Interviewer: The target is an HI1506-related protein from unclassified Oceanobacter, possibly one domain of it: MATATAKTPAKTPVKATDVQALMISTTKTVKSFRRAGLSFTQTPTLVPLTDLAEDQIKALKAEPMLIVHEVTELDDDAKAAIQSGAGE

The starting nanobody, numbered sequentially like the target, is: QVQLQESGGGLVQAGGSLRLSCAASGSISIIFSMGWYRQAPGKEREFVATIYNNGNTKYADSVKGRFTISRDNAKNTVYLQMNSLKPEDTAVYYCAVLLLIGGRIIERNRYWGQGTQVTVSS

Computed backbone of the complex, before any changes:
Amino acid sequence: MATATAKTPAKTPVKATDVQALMISTTKTVKSFRRAGLSFTQTPTLVPLTDLAEDQIKALKAEPMLIVHEVTELDDDAKAAIQSGAGE
Amino acid sequence: QVQLQESGGGLVQAGGSLRLSCAASGSISIIFSMGWYRQAPGKEREFVATIYNNGNTKYADSVKGRFTISRDNAKNTVYLQMNSLKPEDTAVYYCAVLLLIGGRIIERNRYWGQGTQVTVSS
């Protein structure tokens, strides 16, 4: 069996069920940038994965003007804070 | 490692105002929220206010309408404008930041300043 492992296994992404959100900002030299129907600044913005289609996720991760971090754990208080807007 | 420096505390008459500042510096992971807590002598530390990356704010009931939290993200600095101060507001005020570390935004990743004294005389 010639399963030549030329692939880079260290780059295997976290499974989609483990990632809950993306934390996204522009690079240092870019004040603002619009991609995938969303606007970003140098201030990191938390975007829940439930708000994104798969092609939006791919576009955001591939964009050289954006810095994208995967978030795999948000405690319940953090989740409530980004969804509520109403405070409390 | 992150360093938090509070400033703006002091002695003020009841009814007066103070503005606290807290600057975060050092090798800083992404800041999810910045906030203020306070501890009066003989009491437990209590929540005062927080501001999140999305601009949402949250306040303790005891300070709503009198205190306003704001931030300058370019400077990693949070402010607390305290108006209509009461003797009951006397406490050490602590700045806190909640960081995204290792893909996680959890309480273990909250870091604290050294505190600044606010004293409100009657």
């Amino acid at each position: 069996m010639a399963t030549a492992t030329a692939k880079t296994p260290a780059k295997t992404p976290v499974k989609a069920t483990d990632v809950q959100a993306l934390m996204i900002s522009t690079t240092k030299t870019v004040k603002s940038f619009r991609r995938a129907g969303l606007s970003f600044t140098q201030t990191p913005t938390l975007v829940p994965l439930t708000d994104l289609a798969e092609d939006q996720i791919k576009a955001l991760k591939a964009e050289p003007m954006l810095i994208v971090h995967e978030v795999t754990e948000l405690d319940d208080d953090a989740k409530a804070a980004i969804q509520s807007g109403a405070g409390e | 490692q992150v360093q938090l420096q509070e400033s703006g505390g002091g002695l003020v008459q009841a009814g007066g105002s103070l503005r606290l500042s807290c600057a975060a510096s050092g090798s800083i992971s992404i800041i999810f929220s910045m906030g203020w807590y306070r501890q009066a002598p003989g009491k437990e530390r209590e929540f005062v206010a927080t501001i999140y990356n999305n601009g949402n704010t949250k306040y303790a009931d005891s300070v709503k309408g009198r205190f306003t939290i704001s931030r300058d993200n370019a400077k990693n600095t949070v402010y607390l404008q305290m108006n209509s101060l009461k003797p009951e507001d006397t406490a050490v005020y602590y700045c806190a930041v909640l960081l995204l570390i290792g893909g996680r935004i959890i309480e273990r990743n909250r870091y604290w300043g050294q505190g600044t004294q606010v004293t409100v005389s009657s």

Designer: Every structure and binding outcome here comes from computation, with nothing measured.

Interviewer: What happens in the first trial, with I30G, L100V and R104E?

Designer: Predicted binding is far weaker, and no reliable pose emerges. Originally, I30 rests against the target's M23, P44 and H69, L100 against its M23 and V71, and R104 against its E73. Shrinking two hydrophobic side chains and putting an acid beside E73 could each hurt.

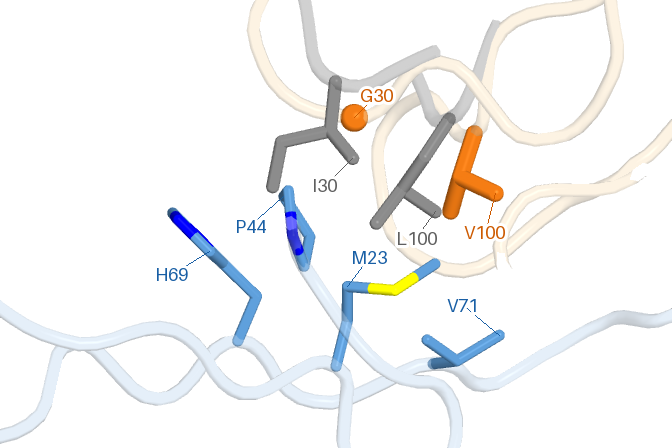
L100V and I30G near the target's M23, P44, H69 and V71, with old side chains gray, new ones orange and target residues blue. These views use one predicted model apiece and draw its polar contacts as dashes; the discussion ignores those that don't recur across predictions.

Interviewer: And I105H alone, in CDR3?

Designer: It ranks far worse, without a dependable pose. I105 contacts the target's L46, V71 and L74 while its backbone hydrogen-bonds with E73 and D75. Polar histidine probably suits that hydrophobic patch poorly.

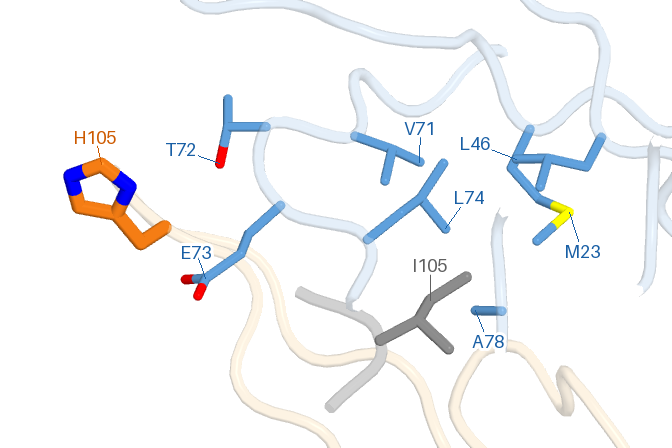
I105H beside the target's L46, V71 and L74.

Interviewer: How do F32L, N54A and L100F fare?

Designer: Predicted binding is weaker. Position 32 trades the target's L46 and A78 for M23, keeping I82. Position 54 brushes the target's T43 instead of A81 and I82, and F100 adds its H69. The pose shifts, and framework N73 loses its hydrogen bond to the target's T43.

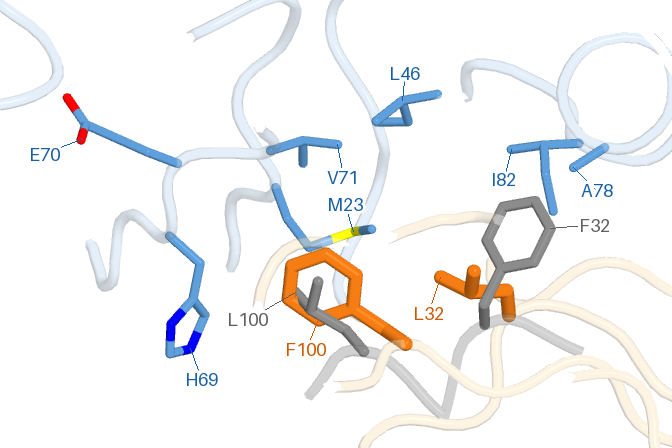
F32L and L100F near the target's M23, H69 and I82.

Interviewer: What about F32L with L100Y and I106L?

Designer: That ranks far worse. Y100 gains a hydrogen bond to the target's E70 backbone, and L106 reaches beyond its E73 to L74 and D75. However, L32 keeps only the target's L46, and the binder's E107 approaches the target's D77, which may repel it.

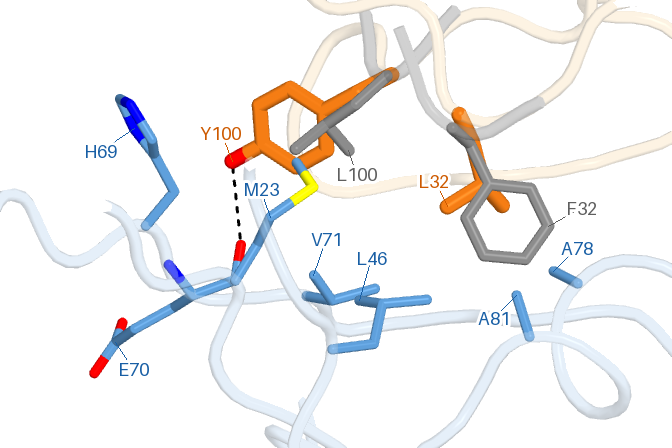
L100Y and F32L near the target's L46, H69 and E70.

Interviewer: What does F32N do in CDR1?

Designer: Predicted binding is stronger, and this becomes the working design. Phenylalanine lay against the target's L46, A78 and I82, whereas asparagine only grazes M23, L46, A78 and A81. Meanwhile, the binder's Y52 gains contact with the target's D77 and A80, hydrogen-bonding to D77. Perhaps a small polar residue lets CDR2 settle against the target's helix.

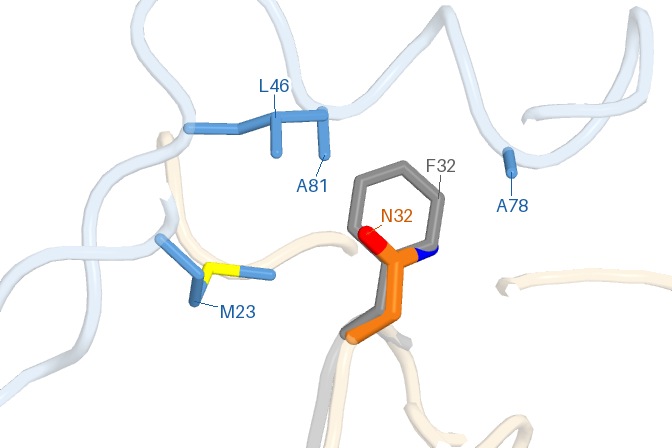
F32N among the target's M23, L46, A78 and A81.

Interviewer: With that carried forward, what about L100W?

Designer: It ranks far worse and yields no trustworthy pose. Leucine fits against the target's M23, H69 and V71, all on strands, where tryptophan may be too bulky.

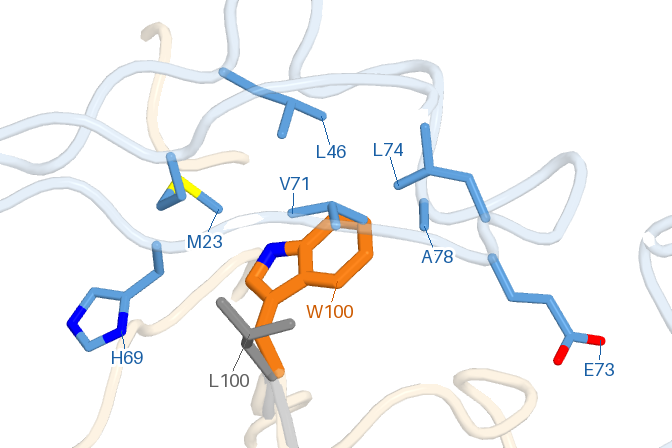
L100W near the target's M23, H69 and V71.

Interviewer: How about L98I, I105L and R108Q, all in CDR3?

Designer: This trial ranks better, so all three enter the working design. Position 98 loses the target's A78, and 108 has no lasting contact either way. L105 drops the target's L74 but keeps L46, V71, A78 and the backbone bonds.

Elsewhere, the binder's S29 gains contact with the target's I67 and a hydrogen bond to H69. That may offset I30 leaving the target's M23 and P44, and R110 losing its salt bridge to the target's D77. This trial alone cannot assign credit.

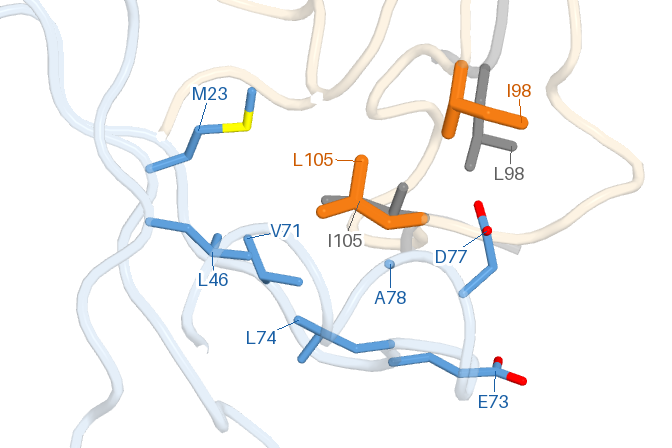
I105L and L98I near the target's L46, V71 and A78.

Interviewer: What comes of N56Y in CDR2?

Designer: Predicted binding is much weaker. Asparagine hydrogen-bonds to the target's A80 backbone, while tyrosine rests on A81 instead. The pose moves, S29 loses its contacts, and N32 loses a hydrogen bond to the target's A78 backbone. The ring may displace the binder from the helix.

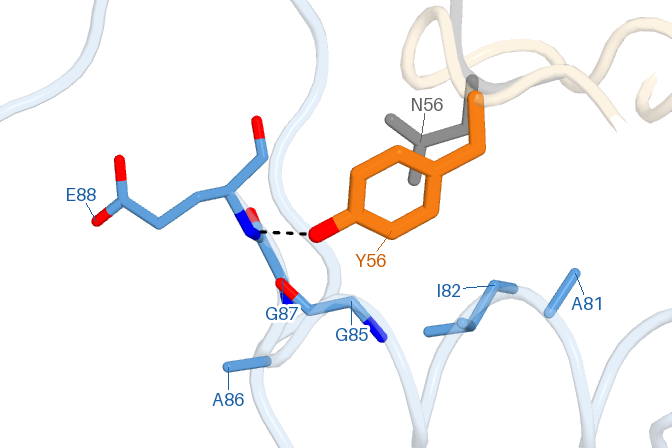
N56Y near the target's A81, I82 and G85.

Interviewer: And Y52V, N53Y and G102E together?

Designer: They rank far worse, with no credible pose. Y52 bonded to the target's D77 and N53 to its P44 backbone, while G102 merely brushed its T72. Valine cannot replace tyrosine's hydrogen bond, but any of the three could be responsible.

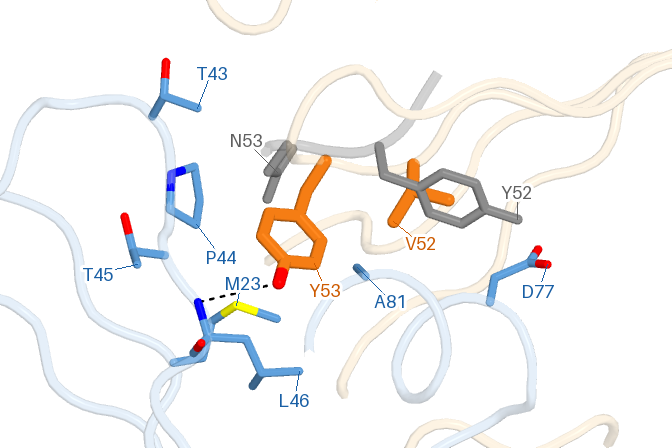
N53Y and Y52V near the target's T43, P44 and D77.

Interviewer: What does R104S do?

Designer: It leaves predicted binding far weaker. Serine keeps arginine's contact with the target's E73 and adds a backbone hydrogen bond with L74, though the pose shifts. Losing positive charge near an acid might matter, but the contacts don't explain the drop.

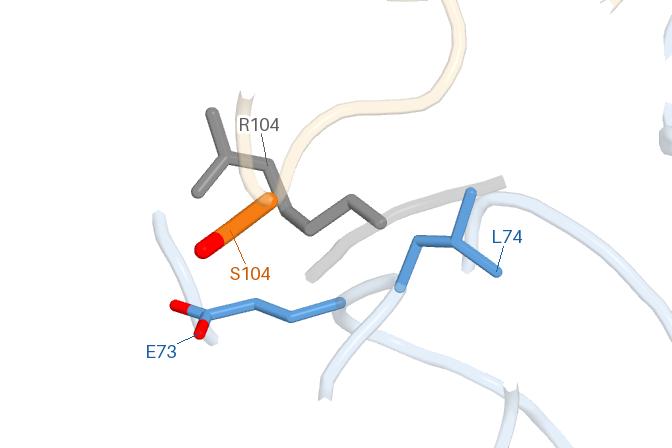
R104S beside the target's E73 and L74.

Interviewer: What about L100Y, L105I and I106T?

Designer: The combination ranks far worse, and its placement is uncertain. Both leucines contacted the target's V71, and I106 lay against its E73. Reshaping all three may spoil CDR3's fit, though their effects cannot be separated.

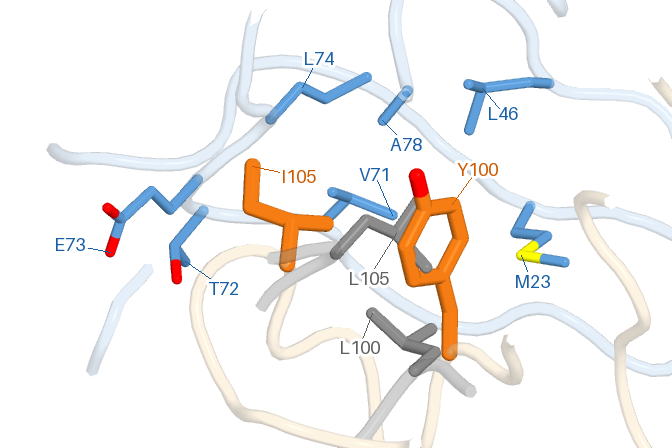
L105I and L100Y near the target's M23, L46 and V71.

Interviewer: And N32M?

Designer: Predicted binding is weaker. Methionine contacts the target's M23, A78 and A81 but forfeits asparagine's bond to the A78 backbone. The binder's I30 regains the target's M23 and P44, while S29 loses I67 and H69. As with phenylalanine, extra hydrophobic contact here seems a poor trade.

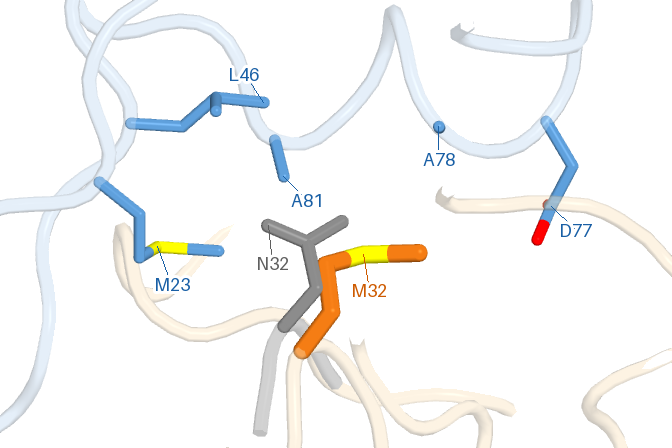
N32M near the target's M23, A78 and A81.

Interviewer: What if L105I is made alone?

Designer: It ranks far worse. Isoleucine keeps leucine's contacts and regains the target's L74, yet the pose shifts and the binder's S29 and N32 lose their hydrogen bonds. Branching nearer the backbone may seat the binder differently, which suggests leucine contributed to the earlier gain.

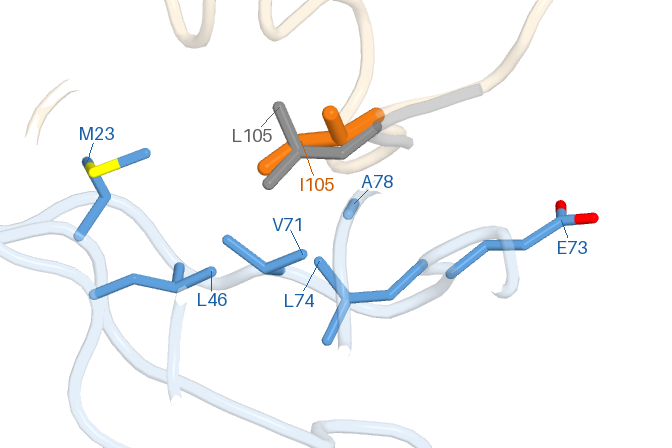
L105I among the target's L46, V71, L74 and A78.

Interviewer: How does N53M fare?

Designer: Predicted binding is far weaker, with no convincing pose. Asparagine sits against the target's loop at T43 and P44, hydrogen-bonding to the P44 backbone. Methionine is longer and lacks the amide, which probably costs that anchor.

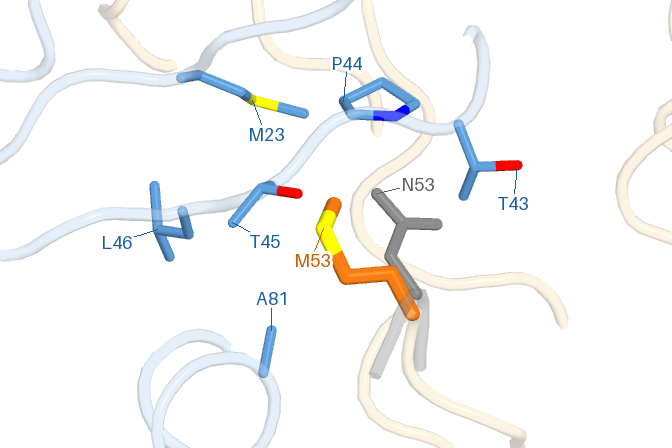
N53M beside the target's T43 and P44.

Interviewer: And S29R, N32I and N56G?

Designer: They rank far worse. R29 exchanges the target's I67 and H69 for a bond to its T26 backbone. I32 contacts the target's M23, L46 and A81 but loses the A78 bond, and G56 loses the bond to its A80. The binder's I30, N53 and N73 also shed contacts, so the cause may be shared.

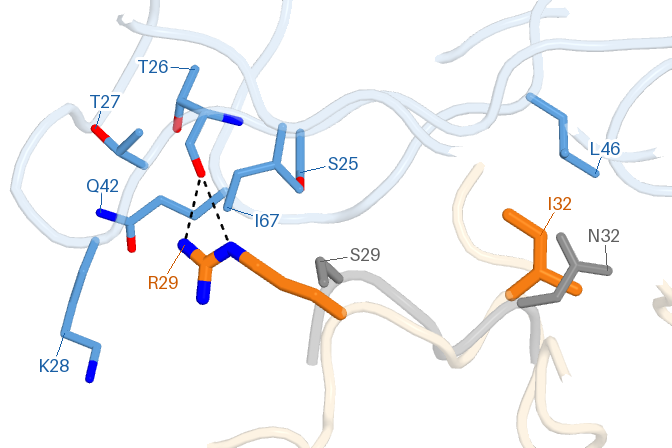
S29R and N32I near the target's T26, L46 and I67.

Interviewer: What happens with I31M?

Designer: Predicted binding is much weaker. Isoleucine only skims the target's M23 and P44, and methionine makes no lasting contact, in a different pose. Such light contacts don't explain this, though I31 may help shape CDR1.

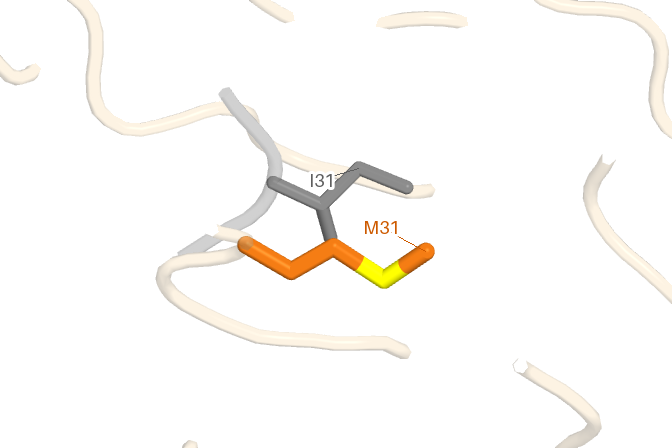
I31M, with no target residue close enough to draw.

Interviewer: What about S29G, L100F and I106T?

Designer: This trial ranks far worse and gives no reliable pose. Glycine removes the hydroxyl that bonded to the target's H69, phenylalanine adds bulk by its M23 and V71, and threonine trims the side chain against its E73. None is isolated here.

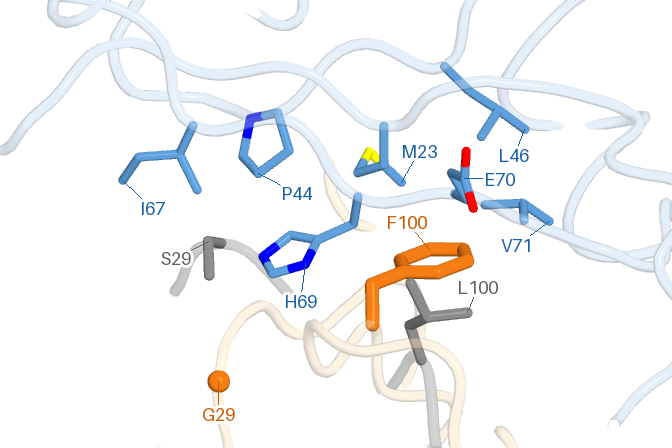
L100F and S29G near the target's I67, H69 and V71.

Interviewer: Which design is best overall?

Designer: The working design with F32N, L98I, I105L and R108Q, which ranks far better than the start and has a confidently predicted interface: QVQLQESGGGLVQAGGSLRLSCAASGSISIINSMGWYRQAPGKEREFVATIYNNGNTKYADSVKGRFTISRDNAKNTVYLQMNSLKPEDTAVYYCAVILLIGGRLIEQNRYWGQGTQVTVSS

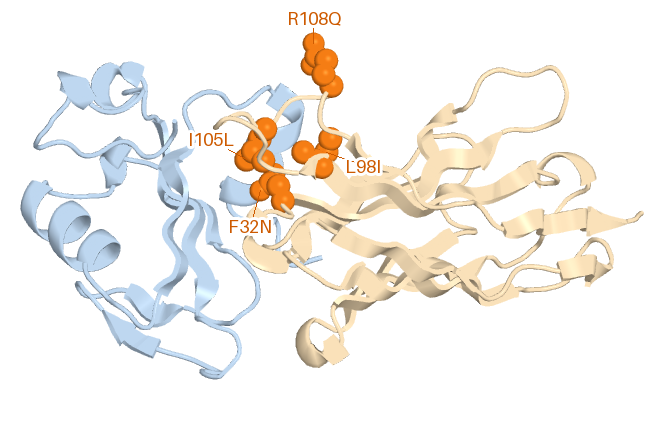
The final complex, with the target pale blue, the binder pale orange and substituted side chains as orange spheres.

Interviewer: What does this target want from a binder?

Designer: The predictions favor leucines at binder positions 100 and 105, covering the target's M23, L46, H69, V71 and A78, with CDR3's backbone hydrogen-bonding along the target's T72, E73 and D75.

Around that core, they favor asparagines at 32, 53 and 56, bonding to the target's backbone at A78, P44 and A80 respectively. The binder's N54 also bonds to the helix backbone, S29 bonds to the target's H69, and Y52 and K58 engage its D77 through a hydrogen bond and a salt bridge. I31 and R104 appear worth keeping, for less clear reasons.

The predictions disfavor tryptophan at 100, histidine or isoleucine at 105, and large hydrophobic replacements for those three asparagines, even when they add contacts.